User: The target is dihydroneopterin aldolase from a Spirochaetaceae bacterium, and the binder is a nanobody. How does the starting design sit?

Target: MQRDGVQLVDVGFHGLAVSCVIGVRESERLSAQDVLLDLSVRYDAARAIASDSLEDAIDYTAAARWCAACLRRSRFRLLERACAALAEGLLDEFSAATEVRVTLRKPRALQEGDYAYASLHRVR

Starting design: QVQLVESGGALVQPGGSLRLSCAASGFIDKDDILRWYRQAPGKEREWVAGMIDSEGITSYEDSVKGRFTISRDDARNTVYLQMNSLKPEDTAVYYCNVLGEEEYWGQGTQVTVSS

Predicted structure:
């Protein structure tokens, strides 16, 4: 169709709370803590826009569940490693995705600060 | 799914010893976090001890260090809390806890330290 060009959109969420084991300190290895996940996934949504159908779109609810499961299972030590694993896994799980941006925040990591964080941008 | 059943709670005199057992009905992985909590009457549940086999970590709340020892027996699928030099302030219901992908609690066993 004449108007079926590439239409790049970002979909995702901010502030998804996941209770998981993350960190290197002994106390962090022995108990779960909340981390906050921001995710942005870019894909060509021309078909999803035309059809208004979830089967043509990246399902950010499914991405949220996948990320939460990965964090709970993996018990990462470093935020950087967690971000990399999430980004790589999301590109593998959601073949339509061309880019992902992952940010993880640890609100309890600093006594005097709001949070520690890592952010990673991965392009296919 | 894991079910946990604690046993070994009893009435003991100060200075005495007890060993608590926590039998698990499902598999406990070496990566699972094994913990003991306790709750005294009118108080909040508090962490007592924890361990992770795969990481070689054991840790204790300050008031029980040197008196309590957490351990596990893989063959029996059981977690233990050895309690020595018991004091009246150790009186509580003791709970076994396993944290893997999900968190599981036992029903508790009563320990009473009284003369």
């Amino acid at each position: 169709m004449q108007r079926d060009g590439v239409q790049l959109v970002d979909v995702g969420f901010h502030g998804l709370a996941v209770s998981c084991v993350i960190g290197v300190r002994e106390s962090e290895r022995l108990s779960a803590q909340d981390v906050l996940l921001d995710l942005s996934v870019r894909y060509d949504a021309a078909r999803a826009i035309a059809s208004d159908s979830l089967e043509d779109a990246i399902d950010y609810t499914a991405a949220a569940r996948w990320c939460a499961a990965c964090l709970r299972r993996s018990r990462f030590r470093l935020l950087e490693r967690a971000c990399a694993a999430l980004a790589e896994g999301l590109l593998d799980e959601f073949s339509a995705a061309t880019e992902v941006r992952v940010t993880l925040r640890k609100p309890r990591a600093l006594q005097e600060g709001d949070y520690a964080y890592a952010s990673l941008h991965r392009v296919r | 799914q894991v079910q946990l059943v604690e046993s070994g709670g009893a009435l003991v005199q100060p200075g005495g010893s007890l060993r608590l057992s926590c039998a698990a009905s499902g598999f406990i992985d070496k990566d699972d976090i094994l913990r003991w909590y306790r709750q005294a009457p009118g108080k909040e549940r508090e962490w007592v001890a924890g361990m992770i086999d795969s990481e070689g970590i054991t840790s204790y709340e300050d008031s029980v260090k040197g008196r309590f020892t957490i351990s596990r027996d893989d063959a029996r699928n059981t977690v233990y809390l050895q309690m020595n030099s018991l004091k009246p302030e150790d009186t509580a219901v003791y709970y076994c806890n396993v944290l893997g992908e999900e968190e599981y609690w036992g029903q508790g066993t009563q320990v009473t330290v009284s003369s």

Model: Every structure and outcome here comes from computation rather than measurement. Numbering runs sequentially along each chain, not by an antibody scheme.

The binder's CDR2 rests Ile52 and Ile57 against target Arg29 and Leu30. Its Glu55 forms salt bridges with target Arg29 and Arg77, and its Ser59 hydrogen-bonds to target Glu26. In CDR1, Ile33 and Arg35 meet target Leu30, while the Asp31 backbone hydrogen-bonds to target Arg75. In CDR3, Glu101 pairs with target Arg73.

User: What do the binder mutations p.Asp32Ser and p.Thr58Pro do?

Model: This variant is predicted to bind far worse. The original residues only graze target Arg75 and Glu26, respectively, yet no reliable binding arrangement remains. Proline may distort the CDR2 backbone, but either mutation could be responsible.

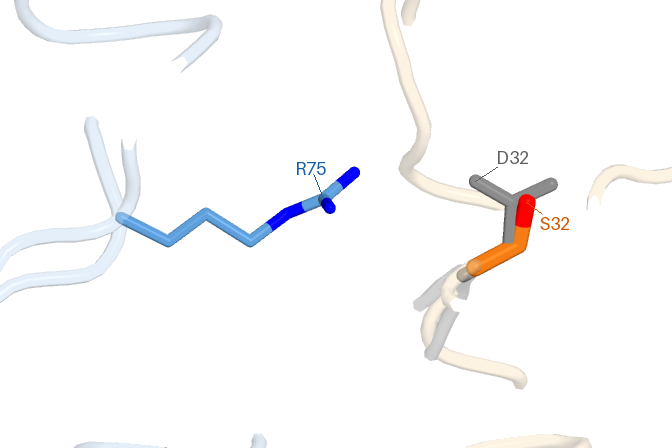
Mutation p.Asp32Ser near target Arg75, with the old side chain gray, the new one orange and target residues blue. Only one of the repeated predictions is pictured each time, with dashes for its possible hydrogen bonds; the discussion ignores those that don't recur across predictions.

User: What about p.Ile52Leu with p.Gly100Ile?

Model: The pair is computed to be favorable and gives the best design so far. In CDR3, Gly100 has no steady contact, whereas Ile100 hydrogen-bonds through its backbone to target Arg75, perhaps because replacing glycine steadies the loop. Binder Ile33 also gains contact with that arginine. Meanwhile, Leu52 touches target Arg29 and Leu30 more lightly than isoleucine does, and binder Glu101 loses its salt bridge.

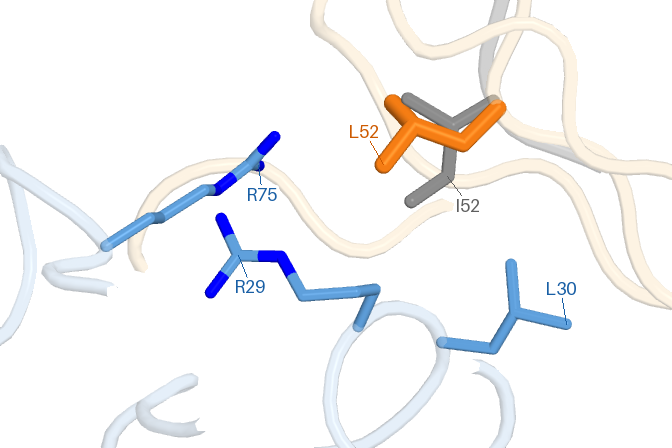
Mutation p.Ile52Leu beside target Arg29, Leu30 and Arg75.

User: And p.Ile57Leu with p.Leu99Tyr?

Model: Together they are predicted to be very damaging. Beforehand, Ile57 lies against target Glu26, Arg29 and Leu30, and Leu99 in CDR3 contacts target Ser31 and Arg75. The variant cannot be placed confidently, so the new shapes may not fit these surroundings.

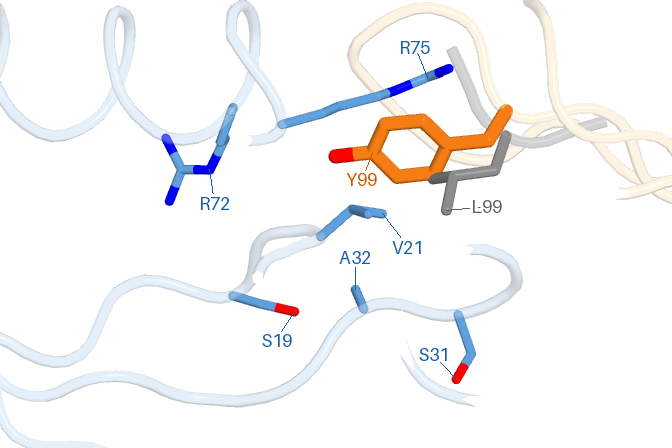
Mutation p.Leu99Tyr overlaid on the earlier pose, near target Val21, Ser31 and Arg75.

User: How does p.Ile57Thr with p.Glu101Asp fare?

Model: It is far inferior by the score, with no dependable pose. Threonine offers less hydrocarbon to target Leu30, and aspartate shortens the side chain lying against target Arg73. Either could weaken packing.

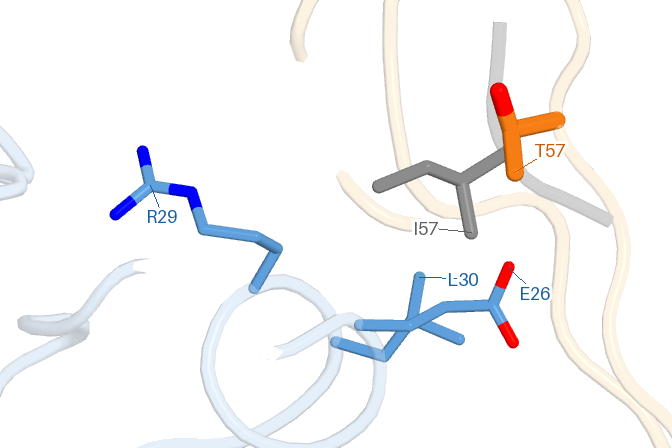
Mutation p.Ile57Thr on the earlier pose, with target Glu26, Arg29 and Leu30.

User: What happens with p.Asp32Asn and p.Thr58Ser?

Model: They are predicted to be tolerated, leaving binding about the same, and are not carried forward. Old and new residues alike only brush target Arg75 and Glu26, suggesting room for conservative changes at these edges.

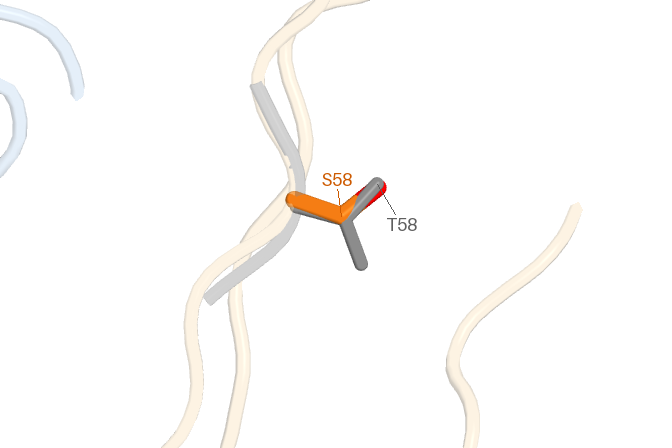
Mutation p.Thr58Ser, with no target residue close enough to draw.

User: And p.Ile33Trp with p.Ile57Lys?

Model: This variant is computed to be highly unfavorable. Both isoleucines touch target Leu30, and no convincing complex emerges after their replacement. Tryptophan may be too bulky, while lysine would bring positive charge near target Arg29.

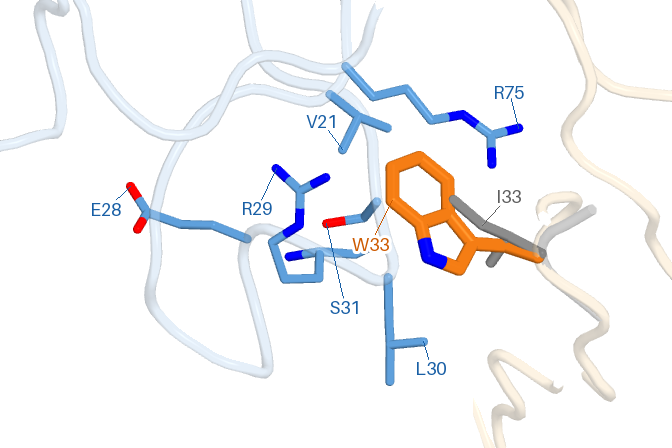
Mutation p.Ile33Trp on the earlier pose, near target Val21, Leu30 and Arg75.

User: What of p.Ile57Met with p.Ile100Tyr?

Model: Predicted binding is much worse, and the binder's placement becomes uncertain. Flexible methionine may cover target Leu30 less snugly, or the tyrosine ring may disturb the backbone bond from binder position 100 to target Arg75.

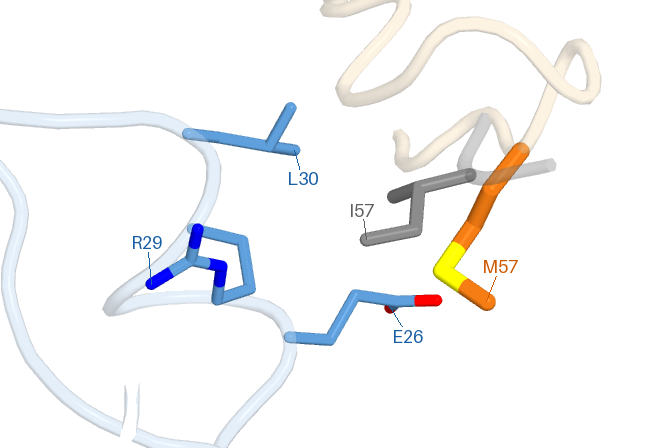
Mutation p.Ile57Met on the earlier pose, beside target Glu26, Arg29 and Leu30.

User: Suppose the mutations are p.Glu55Asp and p.Glu101Gly?

Model: They are predicted to be severely damaging, leaving no trustworthy pose. Aspartate keeps the charge of Glu55 but may not reach target Arg29 and Arg77. Glycine removes the side chain that rests on target Arg73.

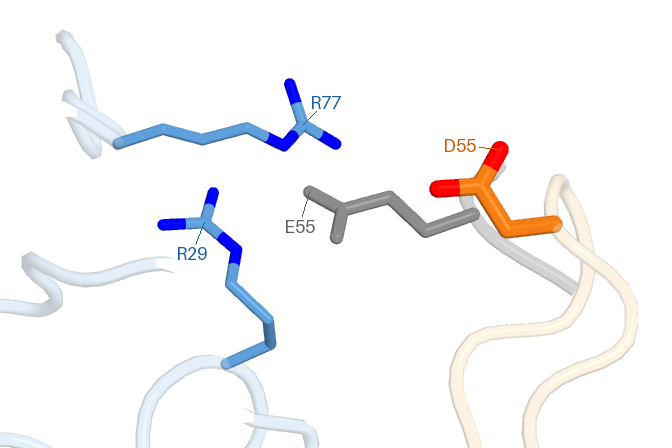
Mutation p.Glu55Asp on the earlier pose, with target Arg29 and Arg77.

User: How about p.Ile33Gln with p.Leu52Asn?

Model: By the score, this variant is greatly inferior, and it finds no clear position on the target. Two hydrophobic side chains near target Leu30 and Arg75 become polar amides, which are probably costlier to bury.

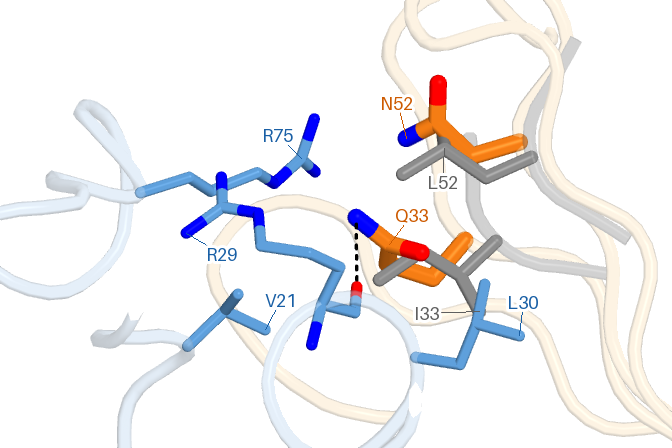
Mutations p.Ile33Gln and p.Leu52Asn near target Val21, Arg29, Leu30 and Arg75.

User: What about p.Gly50Pro, p.Leu52Tyr and p.Ile100Val together?

Model: The trio is predicted to bind far worse. Binder Gly50 and Leu52 lightly touch target Leu30, and Ile100 bonds to target Arg75. No reliable new contacts can be read, though backbone strain from proline or crowding by tyrosine is plausible.

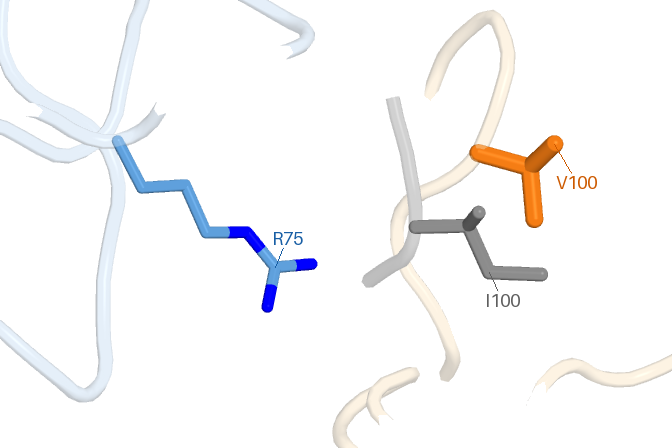
Mutation p.Ile100Val on the earlier pose, beside target Arg75.

User: And p.Arg35Ser, p.Ile57Leu and p.Leu99Tyr?

Model: This variant is predicted to bind better and becomes the best design so far. Ser35 gives up arginine's hydrogen bond to the target Leu30 backbone, while Leu57 keeps isoleucine's partners. Tyr99 trades leucine's contacts for packing against target Cys20, Val21, Ala32 and Arg75, plus a hydrogen bond to the target Arg72 backbone. Binder Ile33, Trp47 and Glu103 gain contacts with target Val21, Leu30 and Ala32, respectively.

The other two mutations are predicted to be very damaging without p.Arg35Ser, so it makes the difference in this combination. Removing the long arginine may let the binder settle around them.

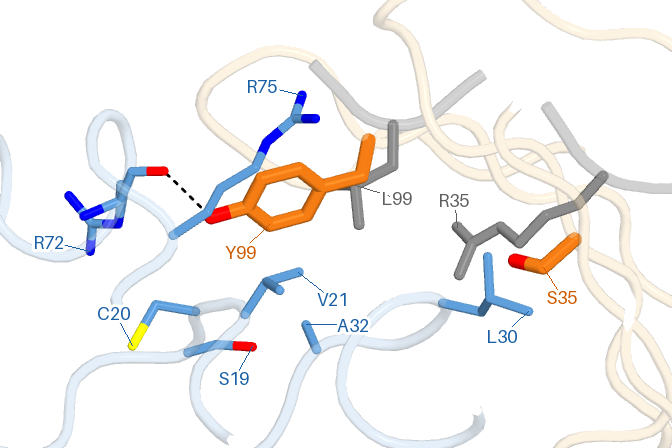
Mutations p.Leu99Tyr and p.Arg35Ser with target Cys20, Val21, Leu30, Ala32, Arg72 and Arg75.

User: What follows from p.Glu55Asp with p.Leu57Gly?

Model: The pair is computed to be strongly unfavorable. Asp55 loses the salt bridge to target Arg77. Gly57 merely skims target Leu30, where leucine covers it along with target Glu26 and Arg29. Binder Trp47 also shifts from target Leu30 to Ser27. Both reach and bulk may matter here.

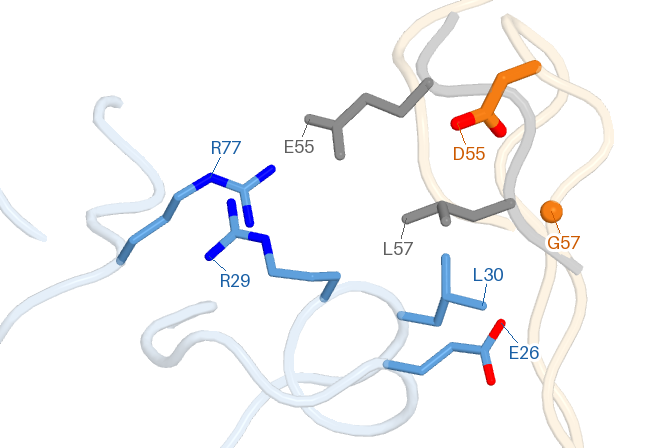
Mutations p.Leu57Gly and p.Glu55Asp beside target Glu26, Arg29, Leu30 and Arg77.

User: And p.Tyr99Asp with p.Ile100Gly?

Model: Much worse binding is predicted, with no credible pose. Aspartate cannot supply the ring that lies against target Cys20, Val21 and Ala32, and glycine may loosen the backbone that bonds to target Arg75.

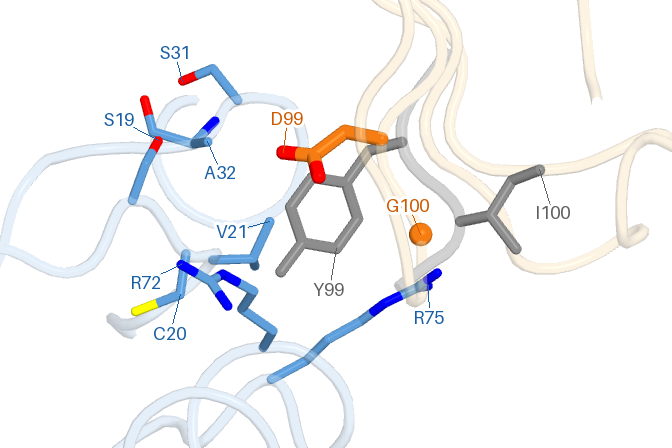
Mutations p.Tyr99Asp and p.Ile100Gly on the earlier pose, near target Val21, Ala32 and Arg75.

User: How do p.Leu34Ala and p.Tyr99Phe fare?

Model: The variant is far inferior by the score. Phe99 still meets target Cys20, Val21 and Ala32, but loses the hydrogen bond to target Arg72 and swaps packing on target Arg75 for a backbone bond. That suggests tyrosine's hydroxyl matters. However, although binder position 34 has no steady target contact before or after, shrinking it could unsettle the fold.

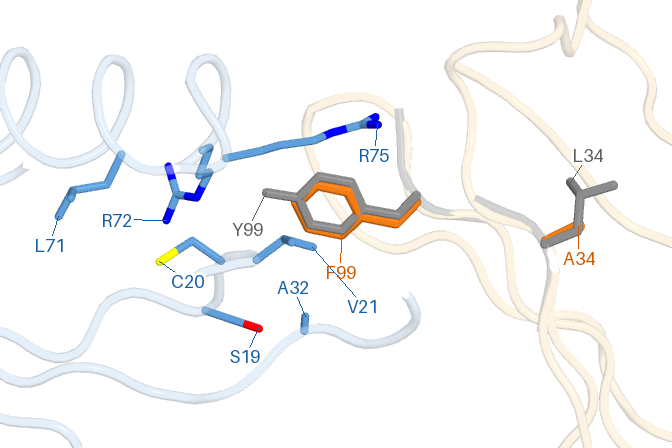
Mutations p.Tyr99Phe and p.Leu34Ala with target Cys20, Val21, Ala32, Arg72 and Arg75.

User: What if p.Tyr99Phe comes with p.Asp32Ser?

Model: That is also predicted to be very damaging, this time without a reliable placement. The missing hydroxyl is again a suspect, but so is Ser32: despite aspartate's marginal contact with target Arg75, both variants carrying that serine fare badly.

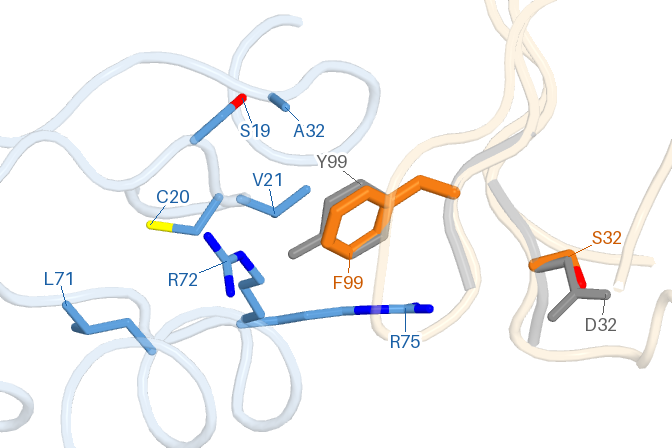
Mutations p.Tyr99Phe and p.Asp32Ser on the earlier pose, near target Val21, Arg72 and Arg75.

User: What about p.Leu52Gln with p.Gly56Asn?

Model: This variant is superior by the score and becomes the best design so far. Gln52, like leucine, only brushes target Arg29, Leu30 and Arg75, and binder position 56 still has no steady contact. Binder Trp47 gains target Ser27, while binder Glu55 loses its salt bridge to target Arg77. These contacts do not clearly explain the gain.

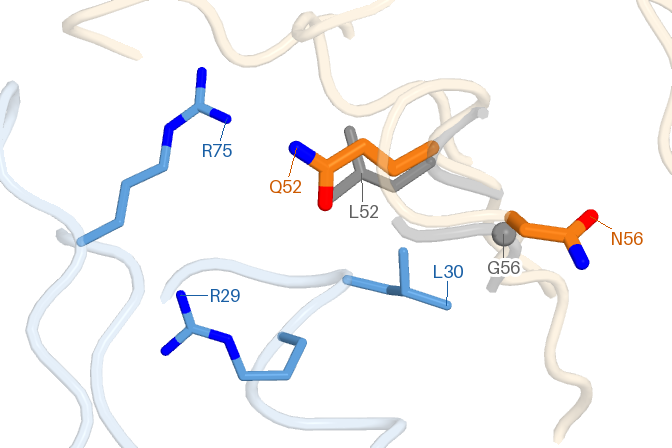
Mutations p.Leu52Gln and p.Gly56Asn with target Arg29, Leu30 and Arg75.

User: And p.Ile33Asn, p.Gly50Lys and p.Ser59Gly?

Model: They are computed to be highly unfavorable, and no well-defined complex results. Asparagine probably forfeits the packing of Ile33 against target Val21, Leu30 and Arg75. Lysine may crowd target Leu30, and glycine removes a side chain lightly touching target Glu26 and Leu30.

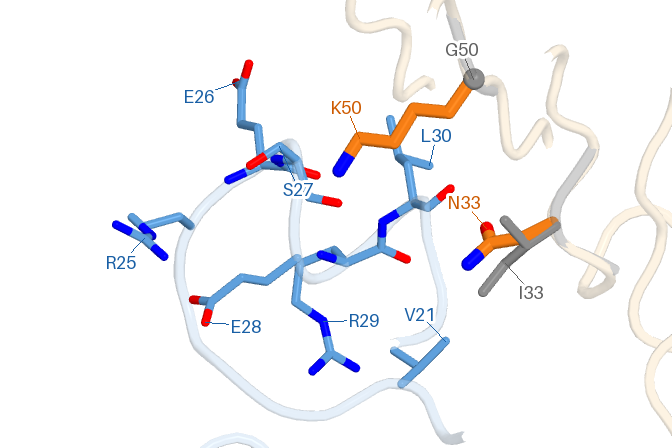
Mutations p.Ile33Asn and p.Gly50Lys on the earlier pose, near target Val21, Glu26 and Leu30.

User: What do p.Gly50Val, p.Thr58Leu and p.Tyr99Gln do?

Model: This variant is predicted to bind far worse, with its pose unresolved. Glutamine removes the ring of Tyr99, a residue that now hydrogen-bonds to the backbones of target Val21 and Arg72. The other mutations add bulk near target Leu30 and may share the blame.

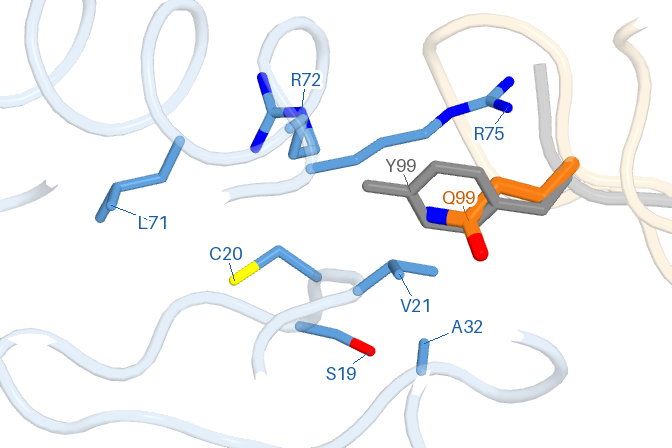
Mutation p.Tyr99Gln on the earlier pose, near target Cys20, Val21, Ala32 and Arg72.

User: Which design is best overall, and what does this target want?

Model: The best carries p.Arg35Ser, p.Ile52Gln, p.Gly56Asn, p.Ile57Leu, p.Leu99Tyr and p.Gly100Ile. It is predicted to bind far better than the start, with a confidently modelled interface.

Final design: QVQLVESGGALVQPGGSLRLSCAASGFIDKDDILSWYRQAPGKEREWVAGMQDSENLTSYEDSVKGRFTISRDDARNTVYLQMNSLKPEDTAVYYCNVYIEEEYWGQGTQVTVSS

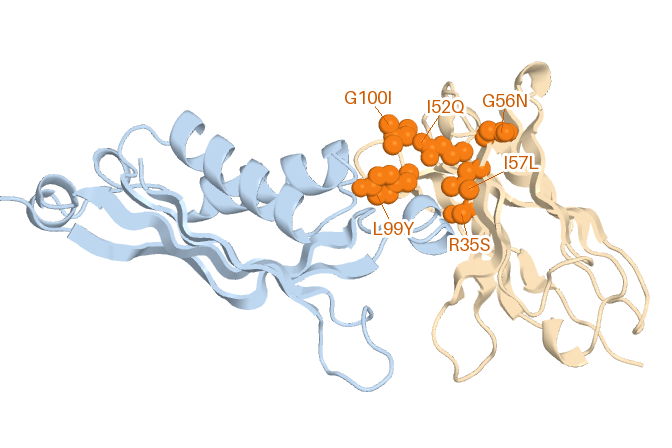
The final complex, with the target pale blue, the binder pale orange and side chains that differ from the start as orange spheres.

The predictions favor hydrophobic cover for target Leu30, supplied by binder Ile33, Leu57 and framework Trp47. They favor tyrosine at binder position 99, combining ring packing with hydrogen bonds to the target backbone, when a small serine occupies position 35. The backbones of binder Asp31 and Ile100 hold target Arg75. Two CDR3 glutamates complete the interface: Glu101 lies against target Arg73, and Glu103 meets target Ser19 and Ala32.

The predictions argue against polar or oversized residues at binder position 33, replacing Gly50, shrinking or charging position 57, and losing the ring or hydroxyl of Tyr99. These warnings all come from combined mutations, so each is an inference, and a side chain's value can change with its neighbors.